The target is an SMI1/KNR4 family protein from Streptomyces.

Target sequence: MDEDEVVRRVREVAESESLPDPAVAATVAEAERQIGFEIPPLLKRLYLEAANGGFGPGDGVLGVPGGEWNGDWSDIVHIHKAIQEDPDENFPSCYIWLYEWGCGIWSLIDCRSPSGFMWAWDPNDGVDKALFAVGMDFKEWMVCALEGRLEIPEKSD

Starting minibinder: DEERELESDEFVRLVEEYREELEENPDYRELYEEKERLLREFQEGSRADPENRVSFREVQFAKSRLRRFVLELARRRQ

Predicted starting complex, target first:
């Protein structure tokens, strides 16, 4: 599945599930200014062309500010700012905290790469071991979600 | 594992289903108030004593305890 098809499929989900309206370009640009780095191109395209969050697994991923998104966090900027001040974890600043699986585990995107390599954070592991690579980029992650085969991240050894 | 965890949308549905009972349950109220306290302190980026600062891990643990309570209550209602 190429990126155009991913966007098309997410637009279909957005319409059928009445997801938040797509974000406008100025809102996305302001979100990037506030977090200090660029959102990976495919994720940014989904926000602009499909929906301001709500797509992906379960209750859906966080949007940029202005999405109709529920839970403890209003958007990716809100949680990023709070995470950067964590006293114990020294979280890397280049990650977007995208989706909470409901067990405290989060899916993250490493934004140093345009493809957006996926990571996870599991609070049940020790501080040096809680953050781990998932072995897929954001496109693959979205394809798994669209095909109903995305699962809670687990470390592999 | 399914025994450990509720997914977020199932948690929301169970809380709505048992809302009146949960709101009157003193153990649920205590867990909820503790989760809300930790969350607010974490979100506000407290400048308190470093030994008393709330971490994101602590917030997530409080959420897990709350979710487990709701799951156990729902199972007992079978």
């Amino acid at each position: 599945m190429d990126e155009d098809e991913v966007v098309r499929r997410v637009r279909e989900v957005a319409e059928s599930e009445s997801l938040p309206d797509p974000a406008v370009a100025a809102t996305v640009a302001e979100a990037e200014r506030q977090i200090g780095f660029e959102i990976p191109p495919l994720l940014k395209r989904l926000y602009l062309e499909a929906a301001n969050g709500g797509f992906g697994p379960g209750d859906g991923v966080l949007g940029v500010p202005g999405g109709e998104w529920n839970g403890d966090w209003s958007d990716i900027v809100h949680i990023h700012k709070a995470i950067q001040e964590d006293p114990d974890e020294n979280f890397p600043s280049c990650y977007i905290w995208l989706y909470e699986w409901g067990c405290g585990i989060w899916s993250l995107i490493d934004c140093r790469s345009p493809s957006g390599f996926m990571w996870a954070w599991d609070p049940n592991d020790g501080v040096d071991k809680a953050l781990f690579a998932v072995g897929m980029d954001f496109k693959e992650w979205m394809v798994c979600a669209l095909e109903g085969r995305l699962e809670i991240p687990e470390k592999s050894d | 594992d399914e025994e450990r965890e509720l997914e977020s949308d199932e948690f929301v549905r169970l809380v709505e289903e048992y809302r009146e009972e949960l709101e009157e349950n003193p153990d649920y109220r205590e867990l909820y108030e503790e989760k809300e306290r930790l969350l607010r302190e974490f979100q506000e980026g407290s400048r308190a004593d470093p030994e008393n600062r709330v971490s994101f891990r602590e917030v997530q643990f409080a959420k897990s305890r709350l979710r487990r309570f709701v799951l156990e209550l729902a199972r007992r209602r079978q």

All structures and binding outcomes here come from computation rather than measurement.

## Round 1

If you try F42T in the binder, what outcome for binding do you anticipate?

Prediction: A decline from the starting design, which remains the incumbent. In the binder's second helix, F42 rests against target W73, A82, I83 and D86. Threonine only grazes W73 and A82, so it is probably too small to cover this largely hydrophobic patch.

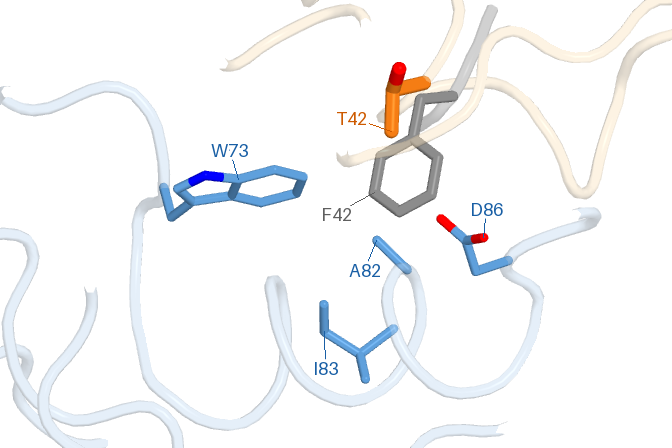
F42T, with the old side chain gray, the new one orange, and target W73, A82, I83 and D86 blue. The close-ups each come from a single predicted structure, whose polar contacts are dashed; only those that persist from model to model count as bonds in the text.

## Round 2

Suppose S64I is swapped in. Is that an upgrade for binding?

Prediction: No, more of a wash, and the incumbent stays. S64, in the binder's third helix, brushes target C103, whereas isoleucine meets target P123 and N124. The binder shifts and its R57 loses a hydrogen bond to the P123 backbone, so gains and losses may cancel.

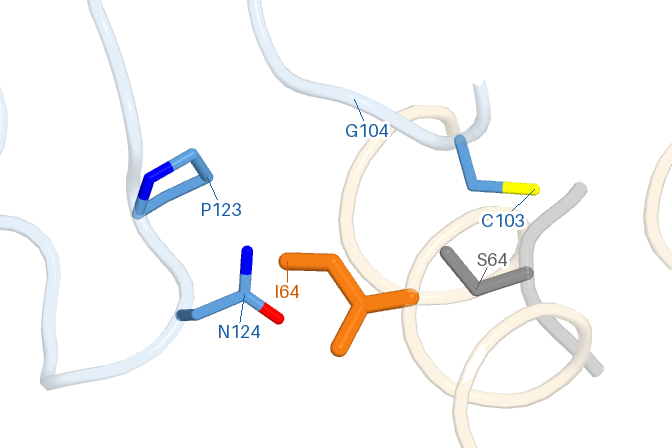
S64I beside target C103, G104, P123 and N124.

## Round 3

Is it fair to say that R57N outperforms the incumbent in binding?

Prediction: No, it underperforms. From the third helix, binder R57 forms a salt bridge with target E89, lies against W121 and P123, and hydrogen-bonds to the P123 and D125 backbones. Asparagine, in a shifted pose, contacts only target V127. Arginine's reach and charge both appear useful.

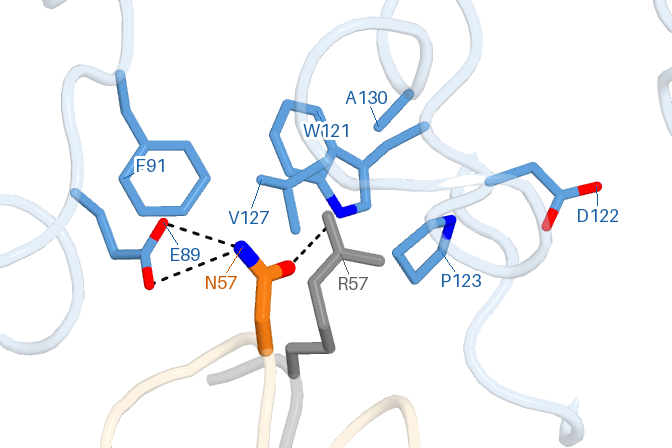
R57N with target E89, W121, P123 and V127.

## Round 4

Does L39Q/F42Y disrupt the binder's association with the target?

Prediction: Yes, association is weakened. In the second helix, Q39 keeps leucine's contact with target D72. Y42 adds hydrogen bonds to target D86 and the A82 backbone but leaves I83, and the binder shifts. Polar contacts may compensate poorly for hydrophobic packing here, though neither replacement is tested alone.

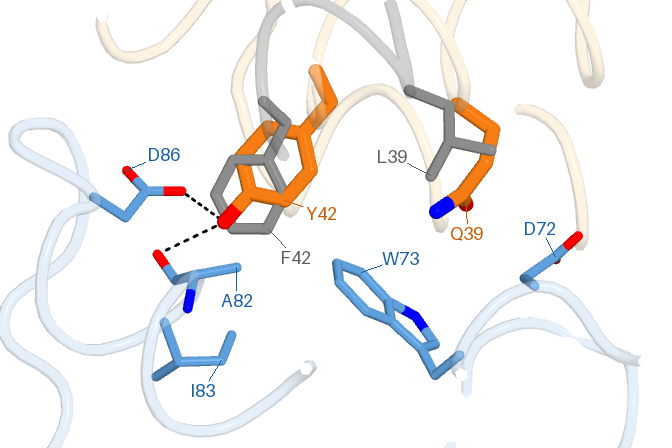
L39Q/F42Y near target D72, W73, A82, I83 and D86.

## Round 5

What do you anticipate for binding if you try F56H?

Prediction: A large decline. F56, in the binder's third helix, nestles among target W73, I79, I83, W97, W106 and W121. The variant cannot be placed reliably on the target, but a plausible inference is that histidine is too polar for this tryptophan-rich pocket.

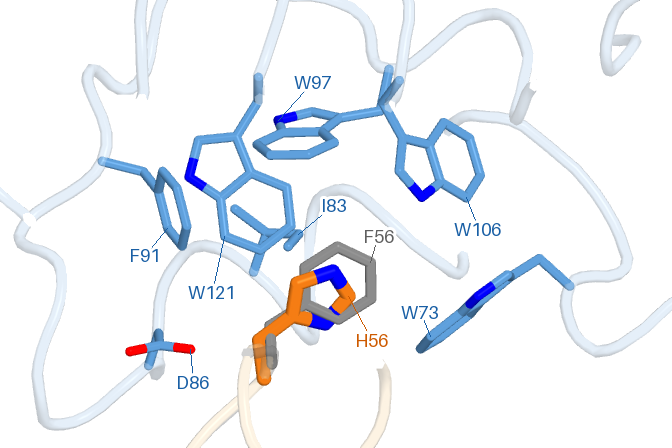
F56H laid onto the incumbent's pose, among target W73, I83, W97, W106 and W121.

## Round 6

Suppose the binder receives E5Y/L39H. Is binding upgraded?

Prediction: No, it is a severe downgrade. Binder E5, in the N-terminal loop, has no consistent partner, while L39 leans on target D72. The variant's placement is too uncertain to read new contacts, and either replacement could be responsible.

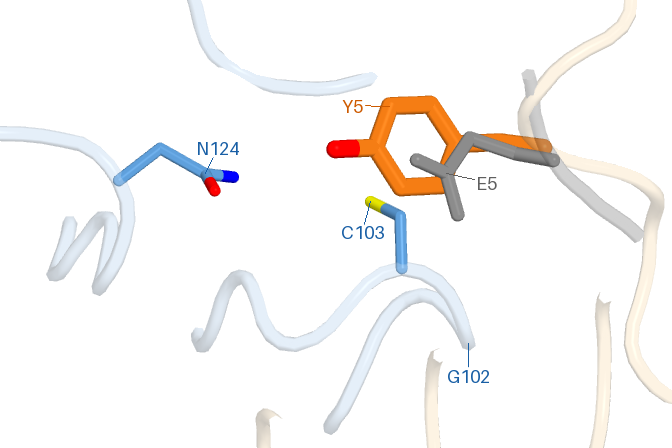
E5Y laid onto the incumbent's pose, near target G102, C103 and N124.

## Round 7

Would you say that S8N outperforms the incumbent in binding?

Prediction: Yes, it does, and it becomes the new incumbent. In the binder's first helix, serine skims target W101 and G102, while asparagine skims target D59, E100 and G102. Such faint contacts do not explain the gain.

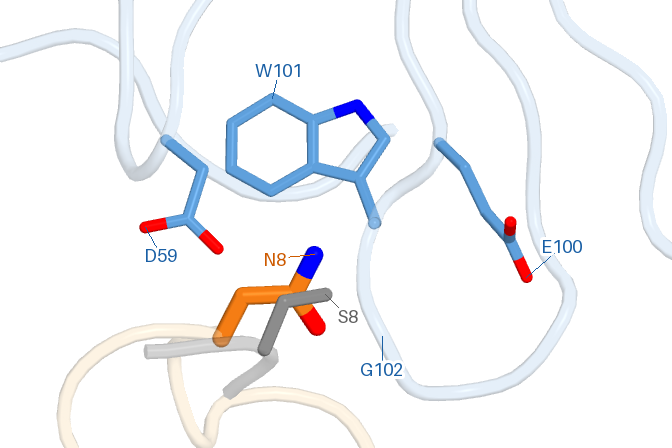
S8N alongside target D59, E100, W101 and G102.

## Round 8

Does L39A/F56Y disrupt association with the target?

Prediction: Yes, association is badly disrupted, and no dependable pose emerges. Alanine trims a binder leucine that lies against target D72 and W73, while tyrosine adds a hydroxyl to the ring filling the hydrophobic pocket. Lost packing, a buried polar group, or both could be the cause.

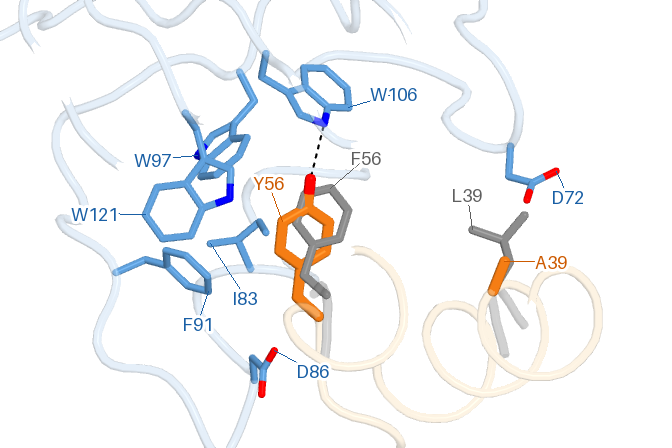
L39A/F56Y with target D72, I83, W97, W106 and W121.

## Round 9

If you try R57P, how do you expect binding to respond?

Prediction: With a steep decline. Proline touches target E89, W121 and V127 but forms neither arginine's salt bridge nor its hydrogen bonds. As with asparagine, losing those interactions probably hurts, and proline's rigid ring may also strain the binder's third helix.

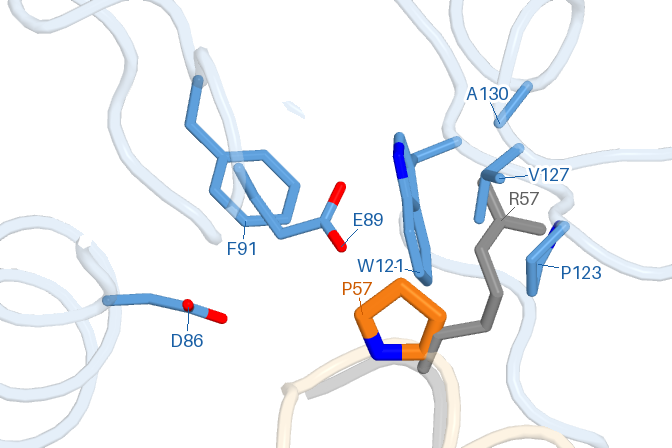
R57P facing target E89, W121, P123 and V127.

## Round 10

Suppose F56I is swapped in. Does that upgrade binding?

Prediction: No, it is about even, so F56 stays. Isoleucine sits against target I83, F91, W97 and W121, giving up W73, I79 and W106, while its backbone still hydrogen-bonds to target D86. The pocket seems to need a nonpolar side chain, though not necessarily a ring.

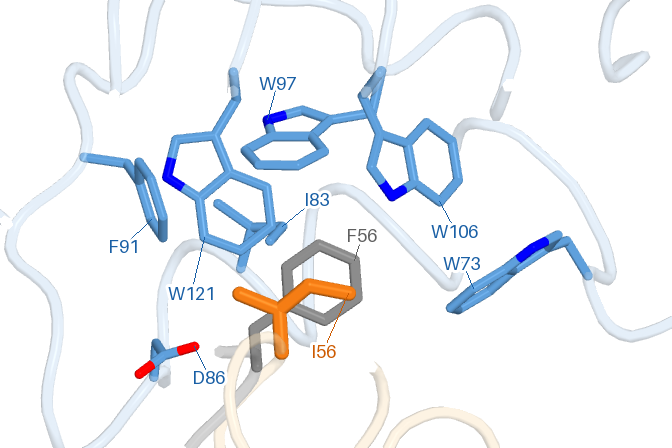
F56I amid target I83, D86, F91, W97 and W121.

## Round 11

Is it accurate to say that Q43R/F61Q outperforms the incumbent in binding?

Prediction: No, it falls short. In the second helix, R43 preserves glutamine's contacts with target W73 and the D72 backbone. In the third, Q61 stays against target P123 and adds a hydrogen bond to its backbone. These contacts leave the decline unexplained, though elsewhere binder L39 parts from target W73, and binder S55 from target P87 and D88.

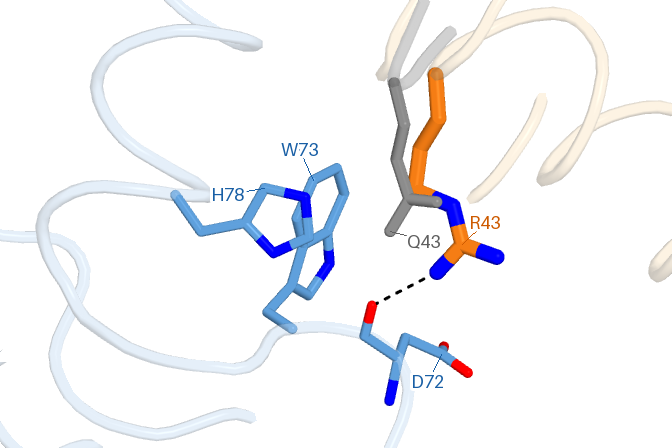
Q43R next to target D72, W73 and H78.

## Round 12

Does E5K/F56L/S64V/R67H disrupt the binder's association with the target?

Prediction: No, association is promoted, and all four replacements enter the incumbent. Binder E5, by now against target I152, sits near acidic target E154. Lysine removes that like-charge pairing and contacts target C103, I105 and I152. L56 fills less of the pocket than phenylalanine but retains target W97, W121 and the hydrogen bond to D86. V64 presses on target C103, which serine only brushes, and H67 preserves arginine's contacts with target G102. Charge relief and packing around C103 may help, but no replacement can be credited alone.

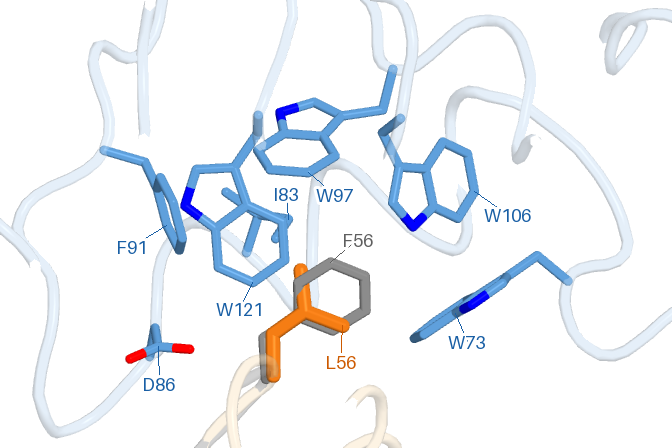
F56L surrounded by target I83, D86, W97 and W121.

## Round 13

What outcome for binding do you anticipate from E7T/Q60A?

Prediction: An improvement, and both replacements carry forward. In the binder's N-terminal loop, T7 keeps target I152 but gives up W101. In the third helix, Q60 hydrogen-bonds to target E100 and the G104 backbone and touches G104, W121 and P123, whereas alanine retains only P123. These losses do not account for the gain. Shedding a negative charge near an acidic target might help, as might burying fewer polar atoms, but the effects are not separated.

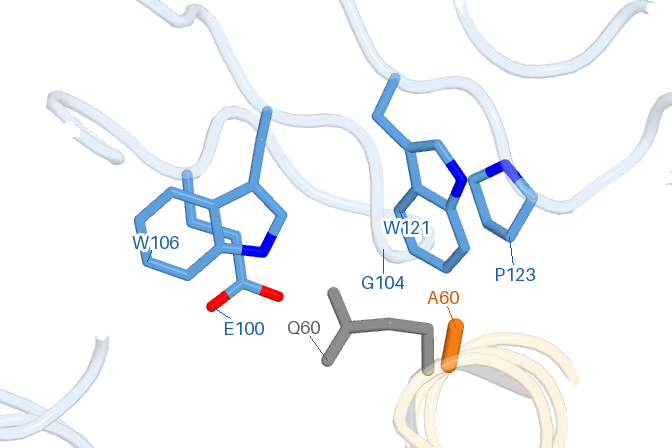
Q60A near target E100, G104, W121 and P123.

## Round 14

Suppose R40G is introduced. Is that an upgrade for binding?

Prediction: No, it makes little difference, and the incumbent stands. Neither residue at this second-helix position steadily engages the target. Glycine generally loosens helices, and binder L39 loses its contact with target W73, yet no clear penalty appears.

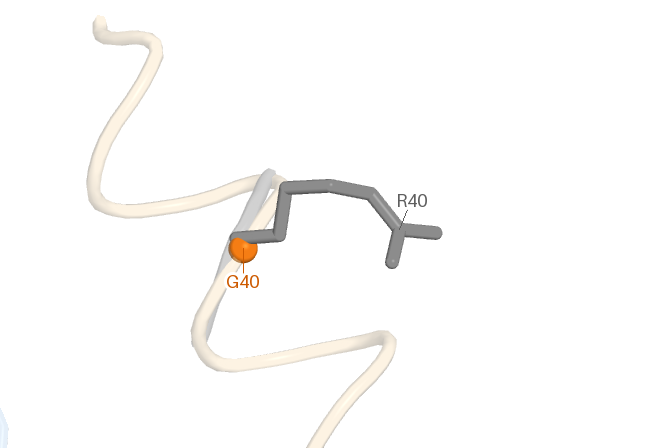
R40G, with no target residue close enough to draw.

## Round 15

Is it fair to say that N25D outperforms the incumbent in binding?

Prediction: No, performance is on par, and N25 stays. This binder loop position makes no lasting target contact before or after, which probably explains why the added charge matters little.

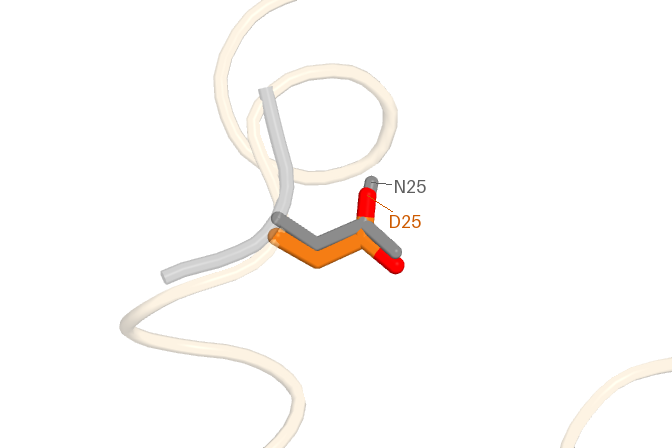
N25D, with no target residue near enough to appear.

## Round 16

Does D1N/K5P/H67Y/R75E disrupt association with the target?

Prediction: No, association is essentially unaffected, and the incumbent is retained. Binder positions 1 and 75 have no steady partners either way. K5 now touches target I105 and forms a salt bridge with D122, and proline trades that bridge for packing against target C103 and I152. Y67 settles onto target G102 and C103, which H67 now only grazes. Added packing may offset the lost charge pair.

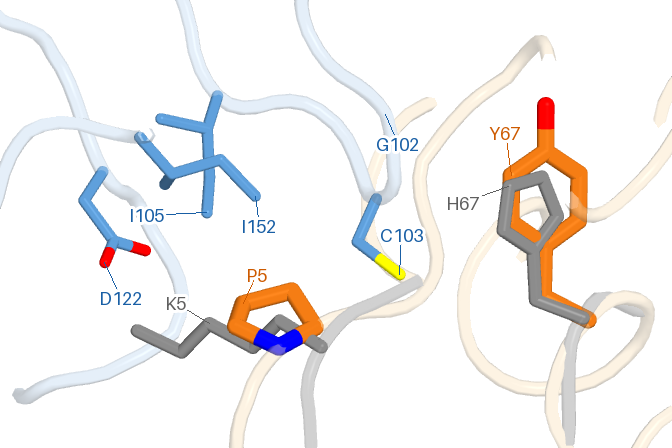
K5P/H67Y with target G102, C103, I105, D122 and I152.

## What the predictions favor

The best design comes from round 13, carries E5K/E7T/S8N/F56L/Q60A/S64V/R67H, and is predicted to bind far better than the start.

Final sequence: DEERKLTNDEFVRLVEEYREELEENPDYRELYEEKERLLREFQEGSRADPENRVSLREVAFAKVRLHRFVLELARRRQ

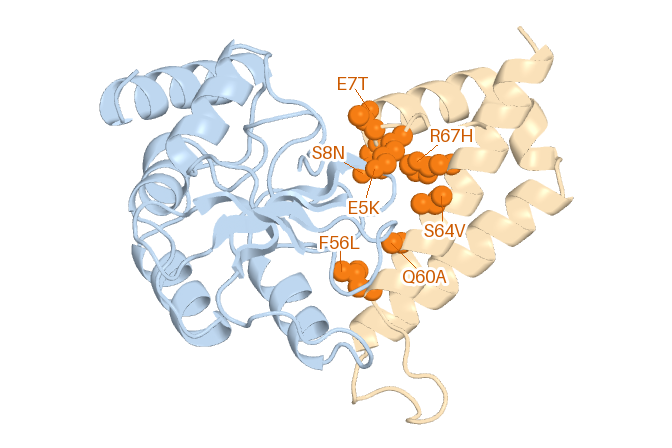
The final complex, with the target pale blue, the binder pale orange, and side chains that differ from the start as orange spheres.

The interface is confidently modelled, and binder positions 42, 56 and 57 appear to carry it. The predictions favor phenylalanine at 42, covering target W73, A82 and I83. They favor a sizeable nonpolar residue at 56 (phenylalanine, isoleucine or leucine) for the pocket at target W97 and W121, and arginine at 57 to pair with target E89.

Around this core, binder L39 and Q43 meet target D72 and W73, binder F61 covers target P123, and binder K63, never varied, forms salt bridges with target D72 and E100. Asparagine is favored at binder position 8, where it ends up hydrogen-bonded to the backbone of target E100 and W101. Binder K5, T7, A60, V64 and H67 are supported only in combination.

The predictions argue against threonine at binder position 42, histidine at 56, and asparagine or proline at 57. Tyrosine at 42 or 56, replacements of L39, and Q43R/F61Q also warrant caution, although they are tested only in pairs. Changes away from the interface, as at 25 and 40, offer no predicted benefit.